Side-chain swaps in an antibody Fv against a winged helix-turn-helix regulator

The target was a winged helix-turn-helix transcriptional regulator from Segatella copri.

Target sequence: MNHDETCKEIVTPNEQIPIGDNQQEIINFIVNSGKTDLKSISKATGLKVSRTRDYLEMLVDKGLIEVDGEYNKKIFKIKEIPNI

Starting Fv, numbered sequentially along each chain: VH: QVQLTESGPGLVAPSQSLSITCTVSGFHFPADYFHWVRQPPGKGLEWLVVIDLFEEPTYNSALKSRLSISKDNSKSQVFLKMNSLQTDDTAMYYCARSGGQSYWGQGTTLTVSS VL: DIELTQSPATLSVTPGDSVSLSCRASQSMNNFIHWYQQKSHESPRLLIKYGSEKDSGIPSRFSGSGSGTDFTLSINSVETEDFGMYFCQQRYNGSRTFGGGTKLEIK

Backbone model:
């Protein structure tokens, strides 16, 4: 499965696309990859590294993803919230 | 349980430099990232700088020539330095932490007076 | 830089009133906006993150809405503990600028 080469190269960026579309694309990639990092997410989504950082901060702040690792080796994965 | 404590010089003369330390206690997670924000007396909040969870700084563009931020993870400390102080730099200086839950220090007052 | 304009500057209300505070951005921020409360002599407190999500422990009477350039903080049935300053903050394009604030005061 090659996420890097298919849909993103064909799709012209639409300035009207809601921020939620990019959030969901990042979530989908993390779900499919398990643990992954900033560079892999940026490459897979076609987002600039700086924008990818903004979305990752948002997903962390919302409690939707977890961060592991220290310093410049941050790894991201989906946060699962236990049922009561 | 997480606590942020700012410490700084209190009073400085114009043209001098400021160094403020934010000491973070309690649990630390890899997702933490830090901000410095100031508030002149009776006025609103002014963002100074963020050091993001990738340890990349972004500075307020109007102030960036005078600001620097650094972090010492082994001491759980974040540092703010500001050069060429003037009287309108008089303010309460806060550090704040993000990355899940939001935490703010109590702030430390800086007075710039000749 | 993105400029944030908060209106009104001051809002005088009676406890029990419902109110809306406005934050307008000079360019689209999508939902990269936070709302903070600051009571007299206290540090700011995060209320709403990313436009509409309440932070942990925030009362249900607070809600955020809007997207793009126009954002609203709503307080349904203001309580006496709610009086103070309210600030919006943008978090788009790496910067973290604040609006000028709205003072919520007792009528």
């Amino acid at each position: 499965m090659n996420h890097d080469e298919t849909c993103k190269e064909i799709v012209t960026p639409n300035e009207q696309i809601p921020i939620g579309d990019n959030q969901q694309e990042i979530i989908n990639f993390i779900v499919n990859s398990g643990k992954t990092d900033l560079k892999s997410i940026s490459k897979a989504t076609g987002l600039k590294v700086s924008r990818t950082r903004d979305y990752l901060e948002m997903l962390v702040d919302k409690g939707l993803i977890e961060v592991d690792g220290e310093y410049n080796k941050k790894i991201f994965k989906i946060k699962e919230i236990p049922n009561i | 349980q997480v606590q942020l404590t700012e410490s700084g010089p209190g009073l400085v003369a114009p043209s001098q430099s400021l160094s403020i330390t934010c000491t973070v206690s309690g649990f630390h997670f890899p997702a933490d990232y830090f901000h410095w924000v100031r508030q002149p007396p009776g006025k609103g909040l002014e963002w100074l700088v963020v050091i993001d969870l990738f340890e990349e700084p972004t500075y307020n563009s109007a102030l960036k020539s005078r600001l620097s931020i650094s972090k010492d993870n082994s001491k759980s400390q974040v540092f703010l330095k500001m050069n060429s102080l003037q009287t309108d730099d008089t303010a309460m200086y806060y550090c704040a932490r993000s990355g899940g839950q939001s935490y703010w220090g109590q702030g430390t007052t800086l007075t710039v007076s000749s | 830089d993105i400029e944030l304009t908060q209106s009104p500057a001051t809002l005088s209300v009676t406890p029990g009133d419902s109110v809306s505070l406005s934050c307008r951005a000079s360019q689209s921020m999508n939902n990269f906006i936070h709302w903070y409360q600051q009571k007299s002599h206290e540090s700011p407190r995060l209320l709403i993150k990313y436009g509409s999500e309440k932070d942990s422990g925030i009362p249900s009477r607070f809600s955020g809405s809007g997207s793009g350039t126009d954002f609203t903080l709503s307080i349904n049935s203001v309580e006496t503990e709610d009086f103070g300053m309210y600030f919006c903050q943008q978090r788009y394009n790496g910067s973290r600028t604040f609006g000028g604030g709205t003072k919520l005061e007792i009528k």

All structures and outcomes here were computed by prediction, not measured, and real binding may differ.

The first variant was heavy Asp52Arg, in CDR-H2, where the aspartate sat near the like charge of target Glu57. Its predicted association with the target was strongly disfavored relative to the starting design, and it had no reliable pose. Reversing the charge might have seemed helpful, but a long, positive side chain may have crowded the site or repelled nearby target Arg53.

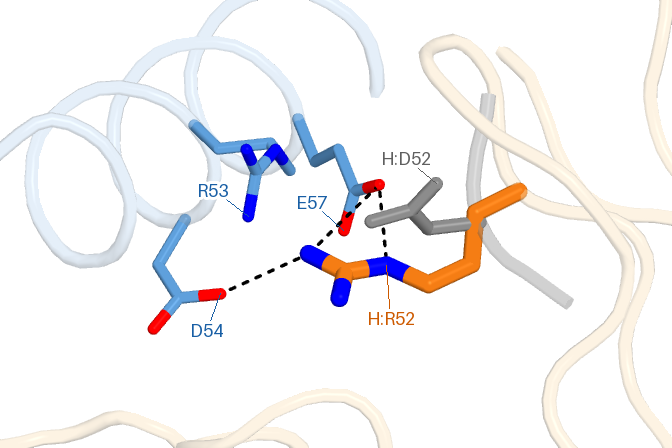
Heavy Asp52Arg with target Arg53, Asp54 and Glu57; close-ups show the old side chain in gray, the new in orange and target residues in blue. The close-ups each come from a single predicted structure, whose polar contacts are dashed; only those that persist from model to model count as bonds in the text.

Light Phe32Trp + Tyr50Lys changed two aromatics. In CDR-L1, Phe32 had packed against target Asp54, Tyr55 and Met58; in CDR-L2, Tyr50 had lain against target Met58, Asp61 and Lys62, hydrogen-bonding to Asp61. Modelled in complex, this variant seemed a far weaker binder. Its placement was uncertain, but enlarging one ring and removing the other may have spoiled the fit around that methionine.

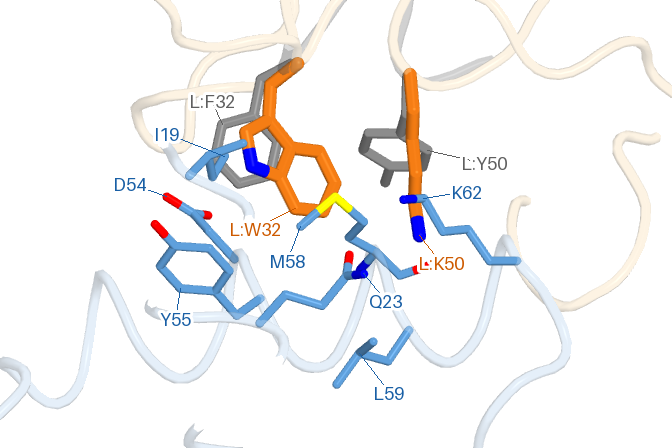
Light Phe32Trp + Tyr50Lys, overlaid on the earlier pose, near target Asp54, Tyr55, Met58 and Lys62.

Heavy Pro30Thr + Phe54Tyr replaced a CDR-H1 proline whose backbone hydrogen-bonded to target Lys74, and a CDR-H2 ring nestled among target Leu38, Arg53, Lys74 and Phe76. The pair was expected to lower affinity, and gave no dependable pose. The added hydroxyl may have suited that largely greasy pocket poorly, or the proline's rigidity may have been missed.

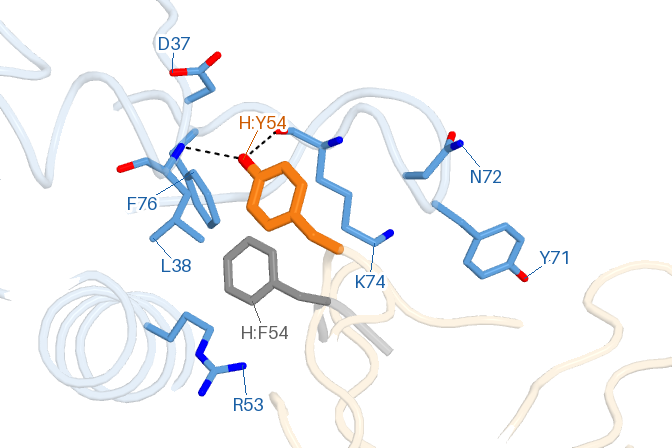
Heavy Phe54Tyr with target Leu38, Arg53, Lys74 and Phe76.

In heavy Leu53Phe + light Gly94Leu, the CDR-H2 leucine had packed against target Glu57 and Phe76, while the CDR-L3 glycine had only grazed target Asp54. Predicted binding was lower, with no trustworthy contacts to inspect. Both swaps added bulk, and either could have caused crowding.

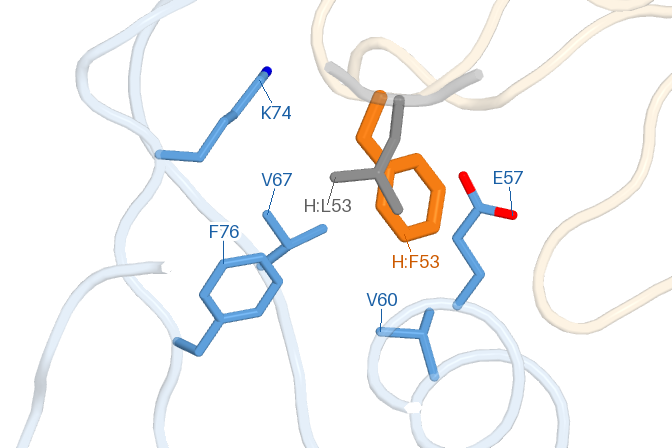
Heavy Leu53Phe with target Glu57, Val60, Val67, Lys74 and Phe76.

Heavy Leu53Ala, on its own, shortened the same side chain against target Glu57 and Phe76. This variant was predicted to bind far less tightly than the best design so far. The model could not place it confidently, but the result suggested that leucine filled a hydrophobic space that a methyl group could not.

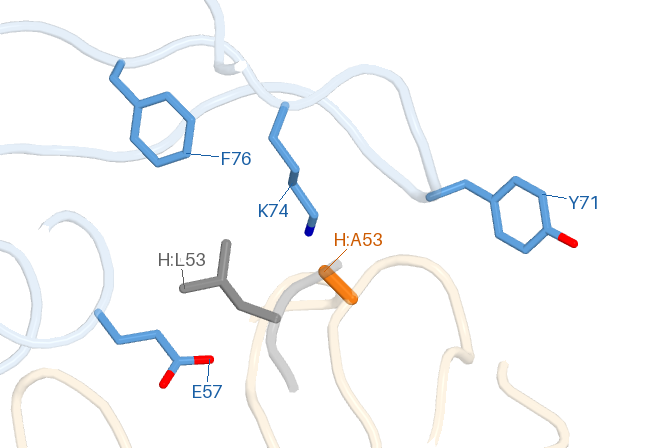
Heavy Leu53Ala, overlaid on the earlier pose, with target Glu57, Lys74 and Phe76.

Light Lys49Arg + Tyr50Phe altered two residues that hydrogen-bonded to target Asp61, the framework lysine reaching its backbone. Computed binding trailed that of the best design so far, and the pose was unresolved. Loss of the tyrosine hydroxyl or the bulkier arginine head could each have been responsible.

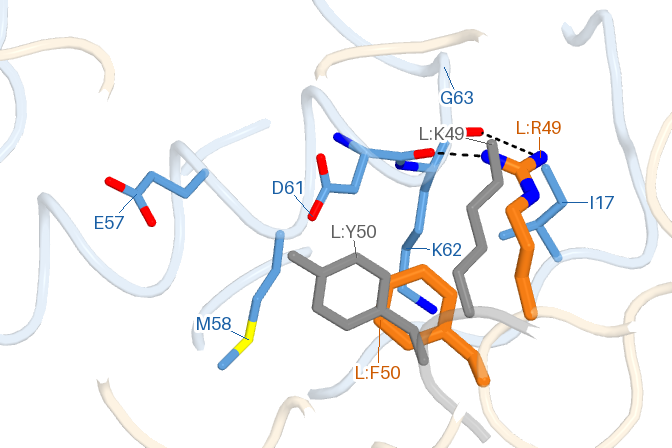
Light Lys49Arg + Tyr50Phe with target Glu57, Met58, Asp61 and Lys62.

Heavy Asp52Tyr put a neutral ring in place of the acid near target Glu57. Predicted association was strongly disfavored relative to the best design so far, with no convincing pose. As with arginine, removing the apparent repulsion had not helped, suggesting that the site needed something small, negative or both.

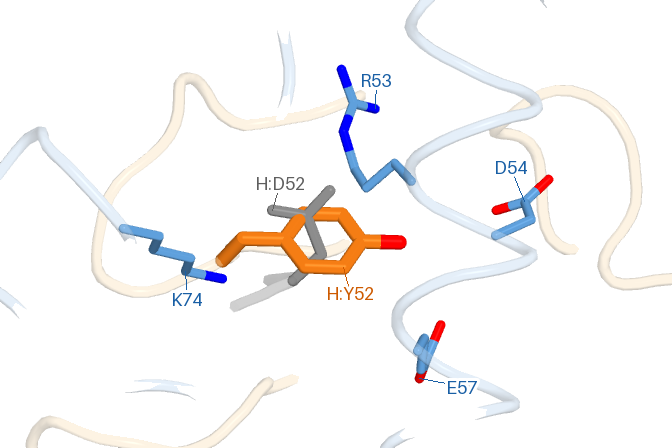
Heavy Asp52Tyr with target Arg53, Asp54, Glu57 and Lys74.

Heavy Asp52Gln + light Glu53Asp exchanged that same acid for an amide and shortened a CDR-L2 glutamate that brushed target Lys62. The modelled variant appeared to be a weaker binder, and its placement was again doubtful. The light swap may have contributed, but the outcome fitted a preference for aspartate at heavy 52.

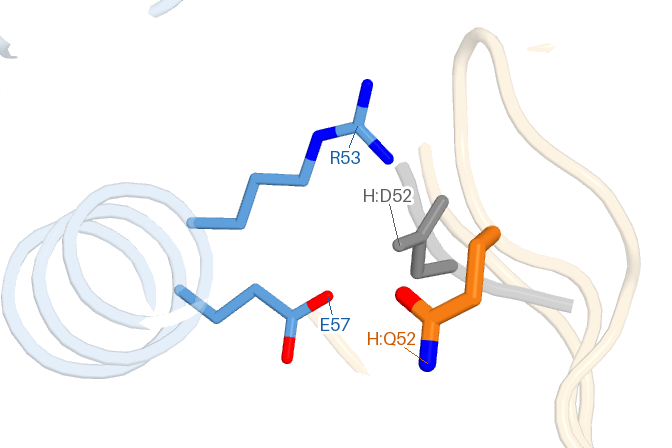
Heavy Asp52Gln, overlaid on the earlier pose, with target Arg53 and Glu57.

Heavy Ala31Val enlarged a CDR-H1 residue that rested on Val67, in a target strand. The swap was expected to leave affinity about intact and was not kept. Valine made no lasting target contact. Heavy Tyr33, Leu53 and Glu55 gained hydrogen bonds, while heavy Glu56 lost its salt bridge to target Arg53 and light Tyr50 left target Lys62. These shifts may have cancelled out.

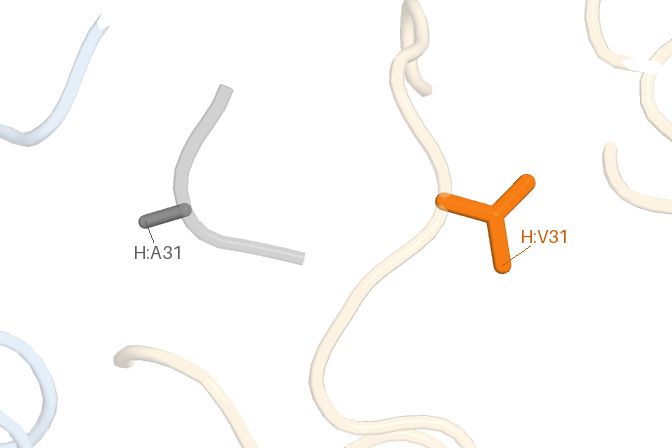
Heavy Ala31Val, with the old binder overlaid on the new pose and no target residue close enough to draw.

Heavy Tyr33His changed a CDR-H1 ring that packed against target Glu57 and Asp61 and hydrogen-bonded to the latter. Predicted binding held steady, and the swap was not adopted. Histidine retained only the packing on Glu57, so the tyrosine's reach to Asp61 seemed dispensable.

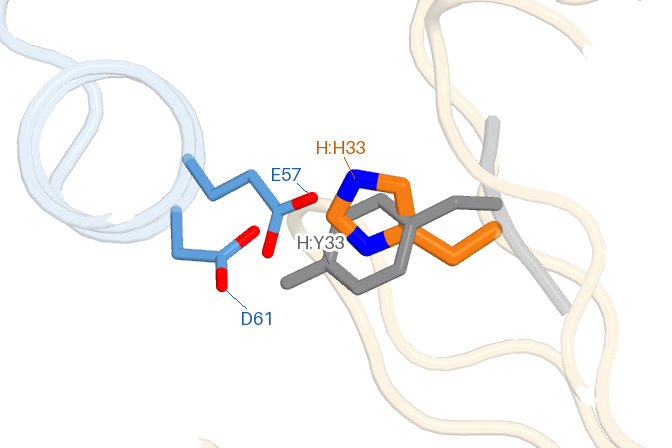
Heavy Tyr33His with target Glu57 and Asp61.

Light Asn30Phe replaced a CDR-L1 residue with no consistent target contact. The variant was predicted to bind about as tightly as the best design so far. The ring packed against target Ile19 and Arg51, and heavy Tyr33 gained a hydrogen bond to target Glu57. The packing was perhaps too peripheral to matter.

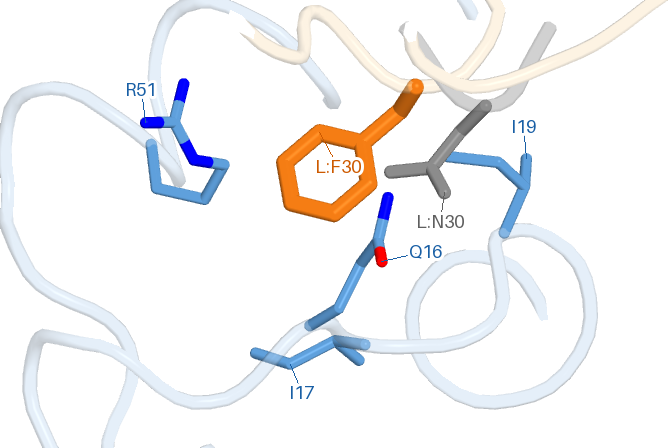
Light Asn30Phe with target Gln16, Ile17, Ile19 and Arg51.

Light Asn30Tyr put a different ring at that unengaged position. Its computed binding resembled that of the best design so far. Tyrosine hydrogen-bonded to target Gln23, while light Tyr50 lost its packing on target Lys62. Aromatic bulk seemed tolerated here but unrewarded, and neither ring was carried forward.

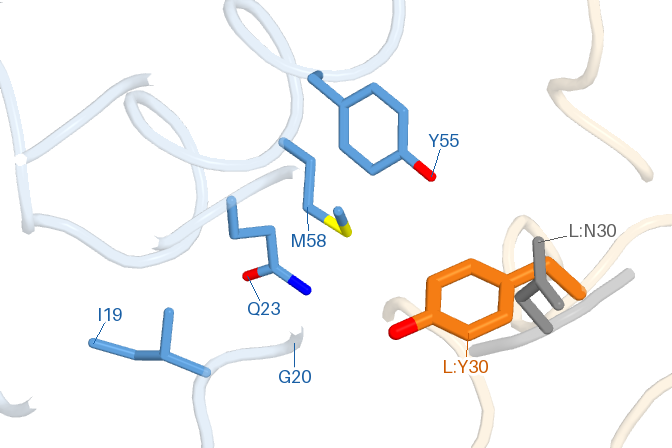
Light Asn30Tyr with target Ile19, Gln23, Tyr55 and Met58.

Heavy Leu53Thr + light Phe32His replaced the leucine against target Glu57 and Phe76 and the ring against target Asp54, Tyr55 and Met58. Predicted association was strongly disfavored relative to the best design so far, still the starting Fv. No credible pose emerged. Both hydrophobic contacts had become smaller and more polar, a plausible cause, though their shares could not be separated.

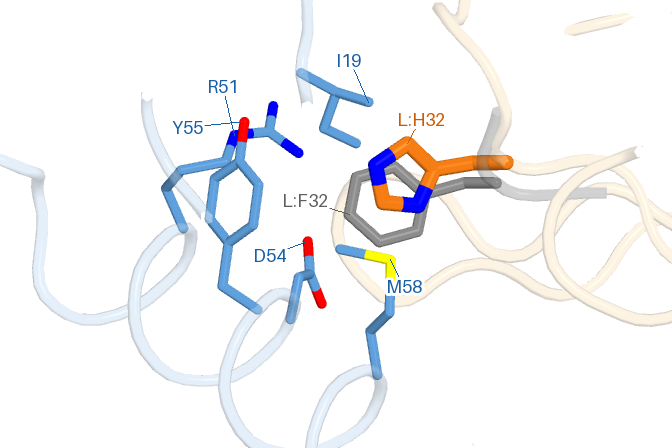
Light Phe32His, overlaid on the earlier pose, with target Arg51, Asp54, Tyr55 and Met58.

Light Arg91Gln + Tyr92Asn changed CDR-L3, where the arginine formed a salt bridge with target Asp61 and the tyrosine packed against and hydrogen-bonded to target Arg51. In the modelled complex this variant seemed a stronger binder, and it became the best design so far. Gln91 hydrogen-bonded to target Asp54 and Glu57 and packed against Asp54, while Asn92 only skimmed the surface. Light Phe32 now reached target Arg51, light Asn93 bonded to target Ser50, and light Tyr50 bonded to the backbone of target Met58, although heavy Glu56 lost its bridge to target Arg53. Together, the smaller amides may have let the light chain settle more closely along the helix.

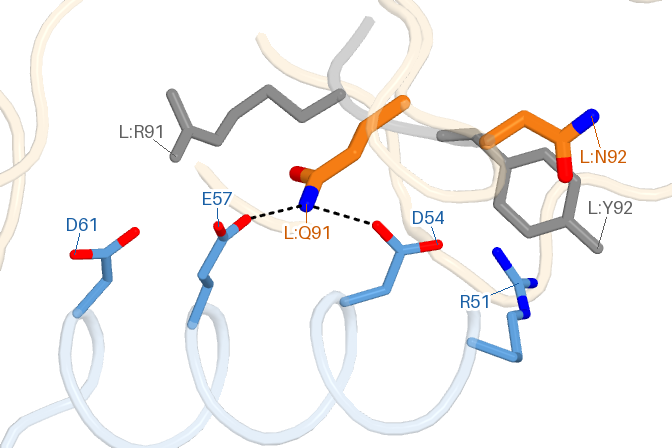
Light Arg91Gln + Tyr92Asn with target Arg51, Asp54, Glu57 and Asp61.

On that background came heavy Phe54Met + light Asn30Glu. The phenylalanine had packed among target Leu38, Arg53, Lys74 and Phe76, and the asparagine by now lightly touched target Arg51, Tyr55 and Met58. The pair was expected to raise affinity, and both swaps were kept. Met54 packed against target Leu38, Asn72, Lys74 and Phe76, while light Glu30 formed a salt bridge with target Arg51 and a hydrogen bond with target Tyr55. Heavy Pro30 and Leu53 also gained packing. A flexible hydrophobic side chain and a complementary charge were both plausible contributors, but neither was tested alone.

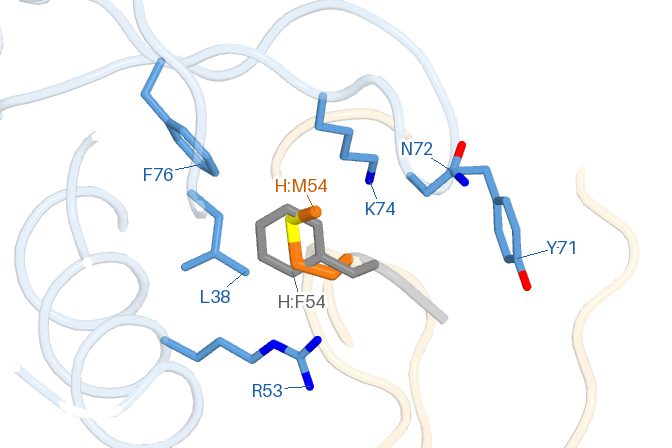
Heavy Phe54Met with target Leu38, Arg53, Asn72, Lys74 and Phe76.

Heavy Tyr33Pro removed the ring that still packed against target Glu57 and Asp61 and hydrogen-bonded to Asp61. Predicted binding was higher than for the best design so far, and the swap was retained. Proline made only glancing contact with Glu57. In CDR-H2, Met54 gained packing on target Arg53, Glu55 on target Lys74, and Glu56 a hydrogen bond to target Tyr71. Heavy Pro30 left target Val67, and both it and heavy Leu53 lost backbone bonds to target Lys74. Proline's own contacts did not explain the gain; it may have allowed the neighboring loop to sit better.

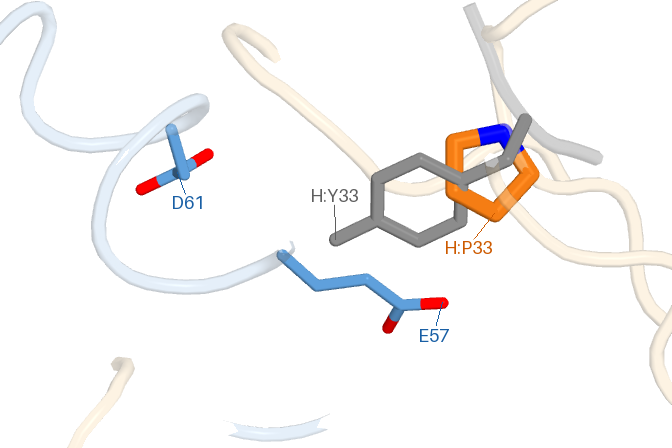
Heavy Tyr33Pro with target Glu57 and Asp61.

The best design overall carried heavy Tyr33Pro + Phe54Met and light Asn30Glu + Arg91Gln + Tyr92Asn. It was predicted to bind far better than the starting Fv, with a confidently modelled interface.

Final sequence: VH: QVQLTESGPGLVAPSQSLSITCTVSGFHFPADPFHWVRQPPGKGLEWLVVIDLMEEPTYNSALKSRLSISKDNSKSQVFLKMNSLQTDDTAMYYCARSGGQSYWGQGTTLTVSS VL: DIELTQSPATLSVTPGDSVSLSCRASQSMENFIHWYQQKSHESPRLLIKYGSEKDSGIPSRFSGSGSGTDFTLSINSVETEDFGMYFCQQQNNGSRTFGGGTKLEIK

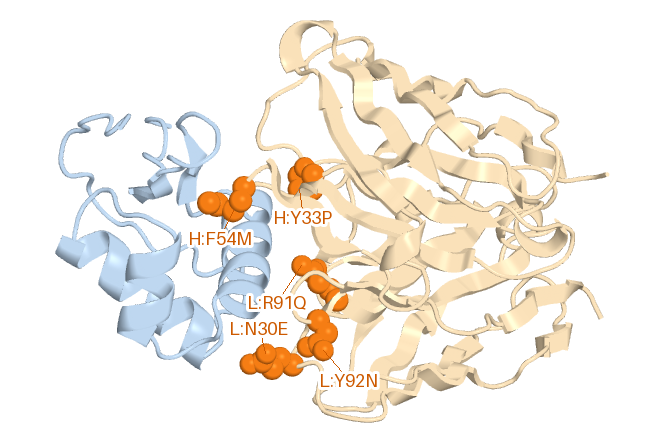
The final complex, with the target in pale blue, the binder in pale orange and side chains that differ from the start as orange spheres.

Against this target, the predictions favored two hydrophobic contacts surrounded by matched polar groups. Heavy Leu53 and Met54, both flexible and nonpolar, covered the patch around target Leu38, Leu56 and Phe76. The rings of light Phe32 and Tyr50 covered the helix around target Tyr55 and Met58.

The helix's acids were met by light Gln91 at target Asp54 and Glu57, light Arg96 at Glu57, and light Lys49 and the heavy Gly100 backbone at Asp61. The target's basic residues were paired with acids: light Glu30 with Arg51, heavy Asp52 with Arg53, heavy Glu55 with Lys74 and light Glu53 with Lys62. That final bridge from heavy Asp52 may explain why it was worth keeping despite the like charge nearby.

The predictions favored compact residues at heavy 33 and light 92, the latter tested only alongside light Gln91, and showed no benefit from rings at light 30 or valine at heavy 31. They argued against replacing heavy Asp52 with a larger, non-acidic residue or shrinking heavy Leu53 and, on the weaker evidence of paired swaps, against enlarging that leucine or altering light Phe32 and Tyr50.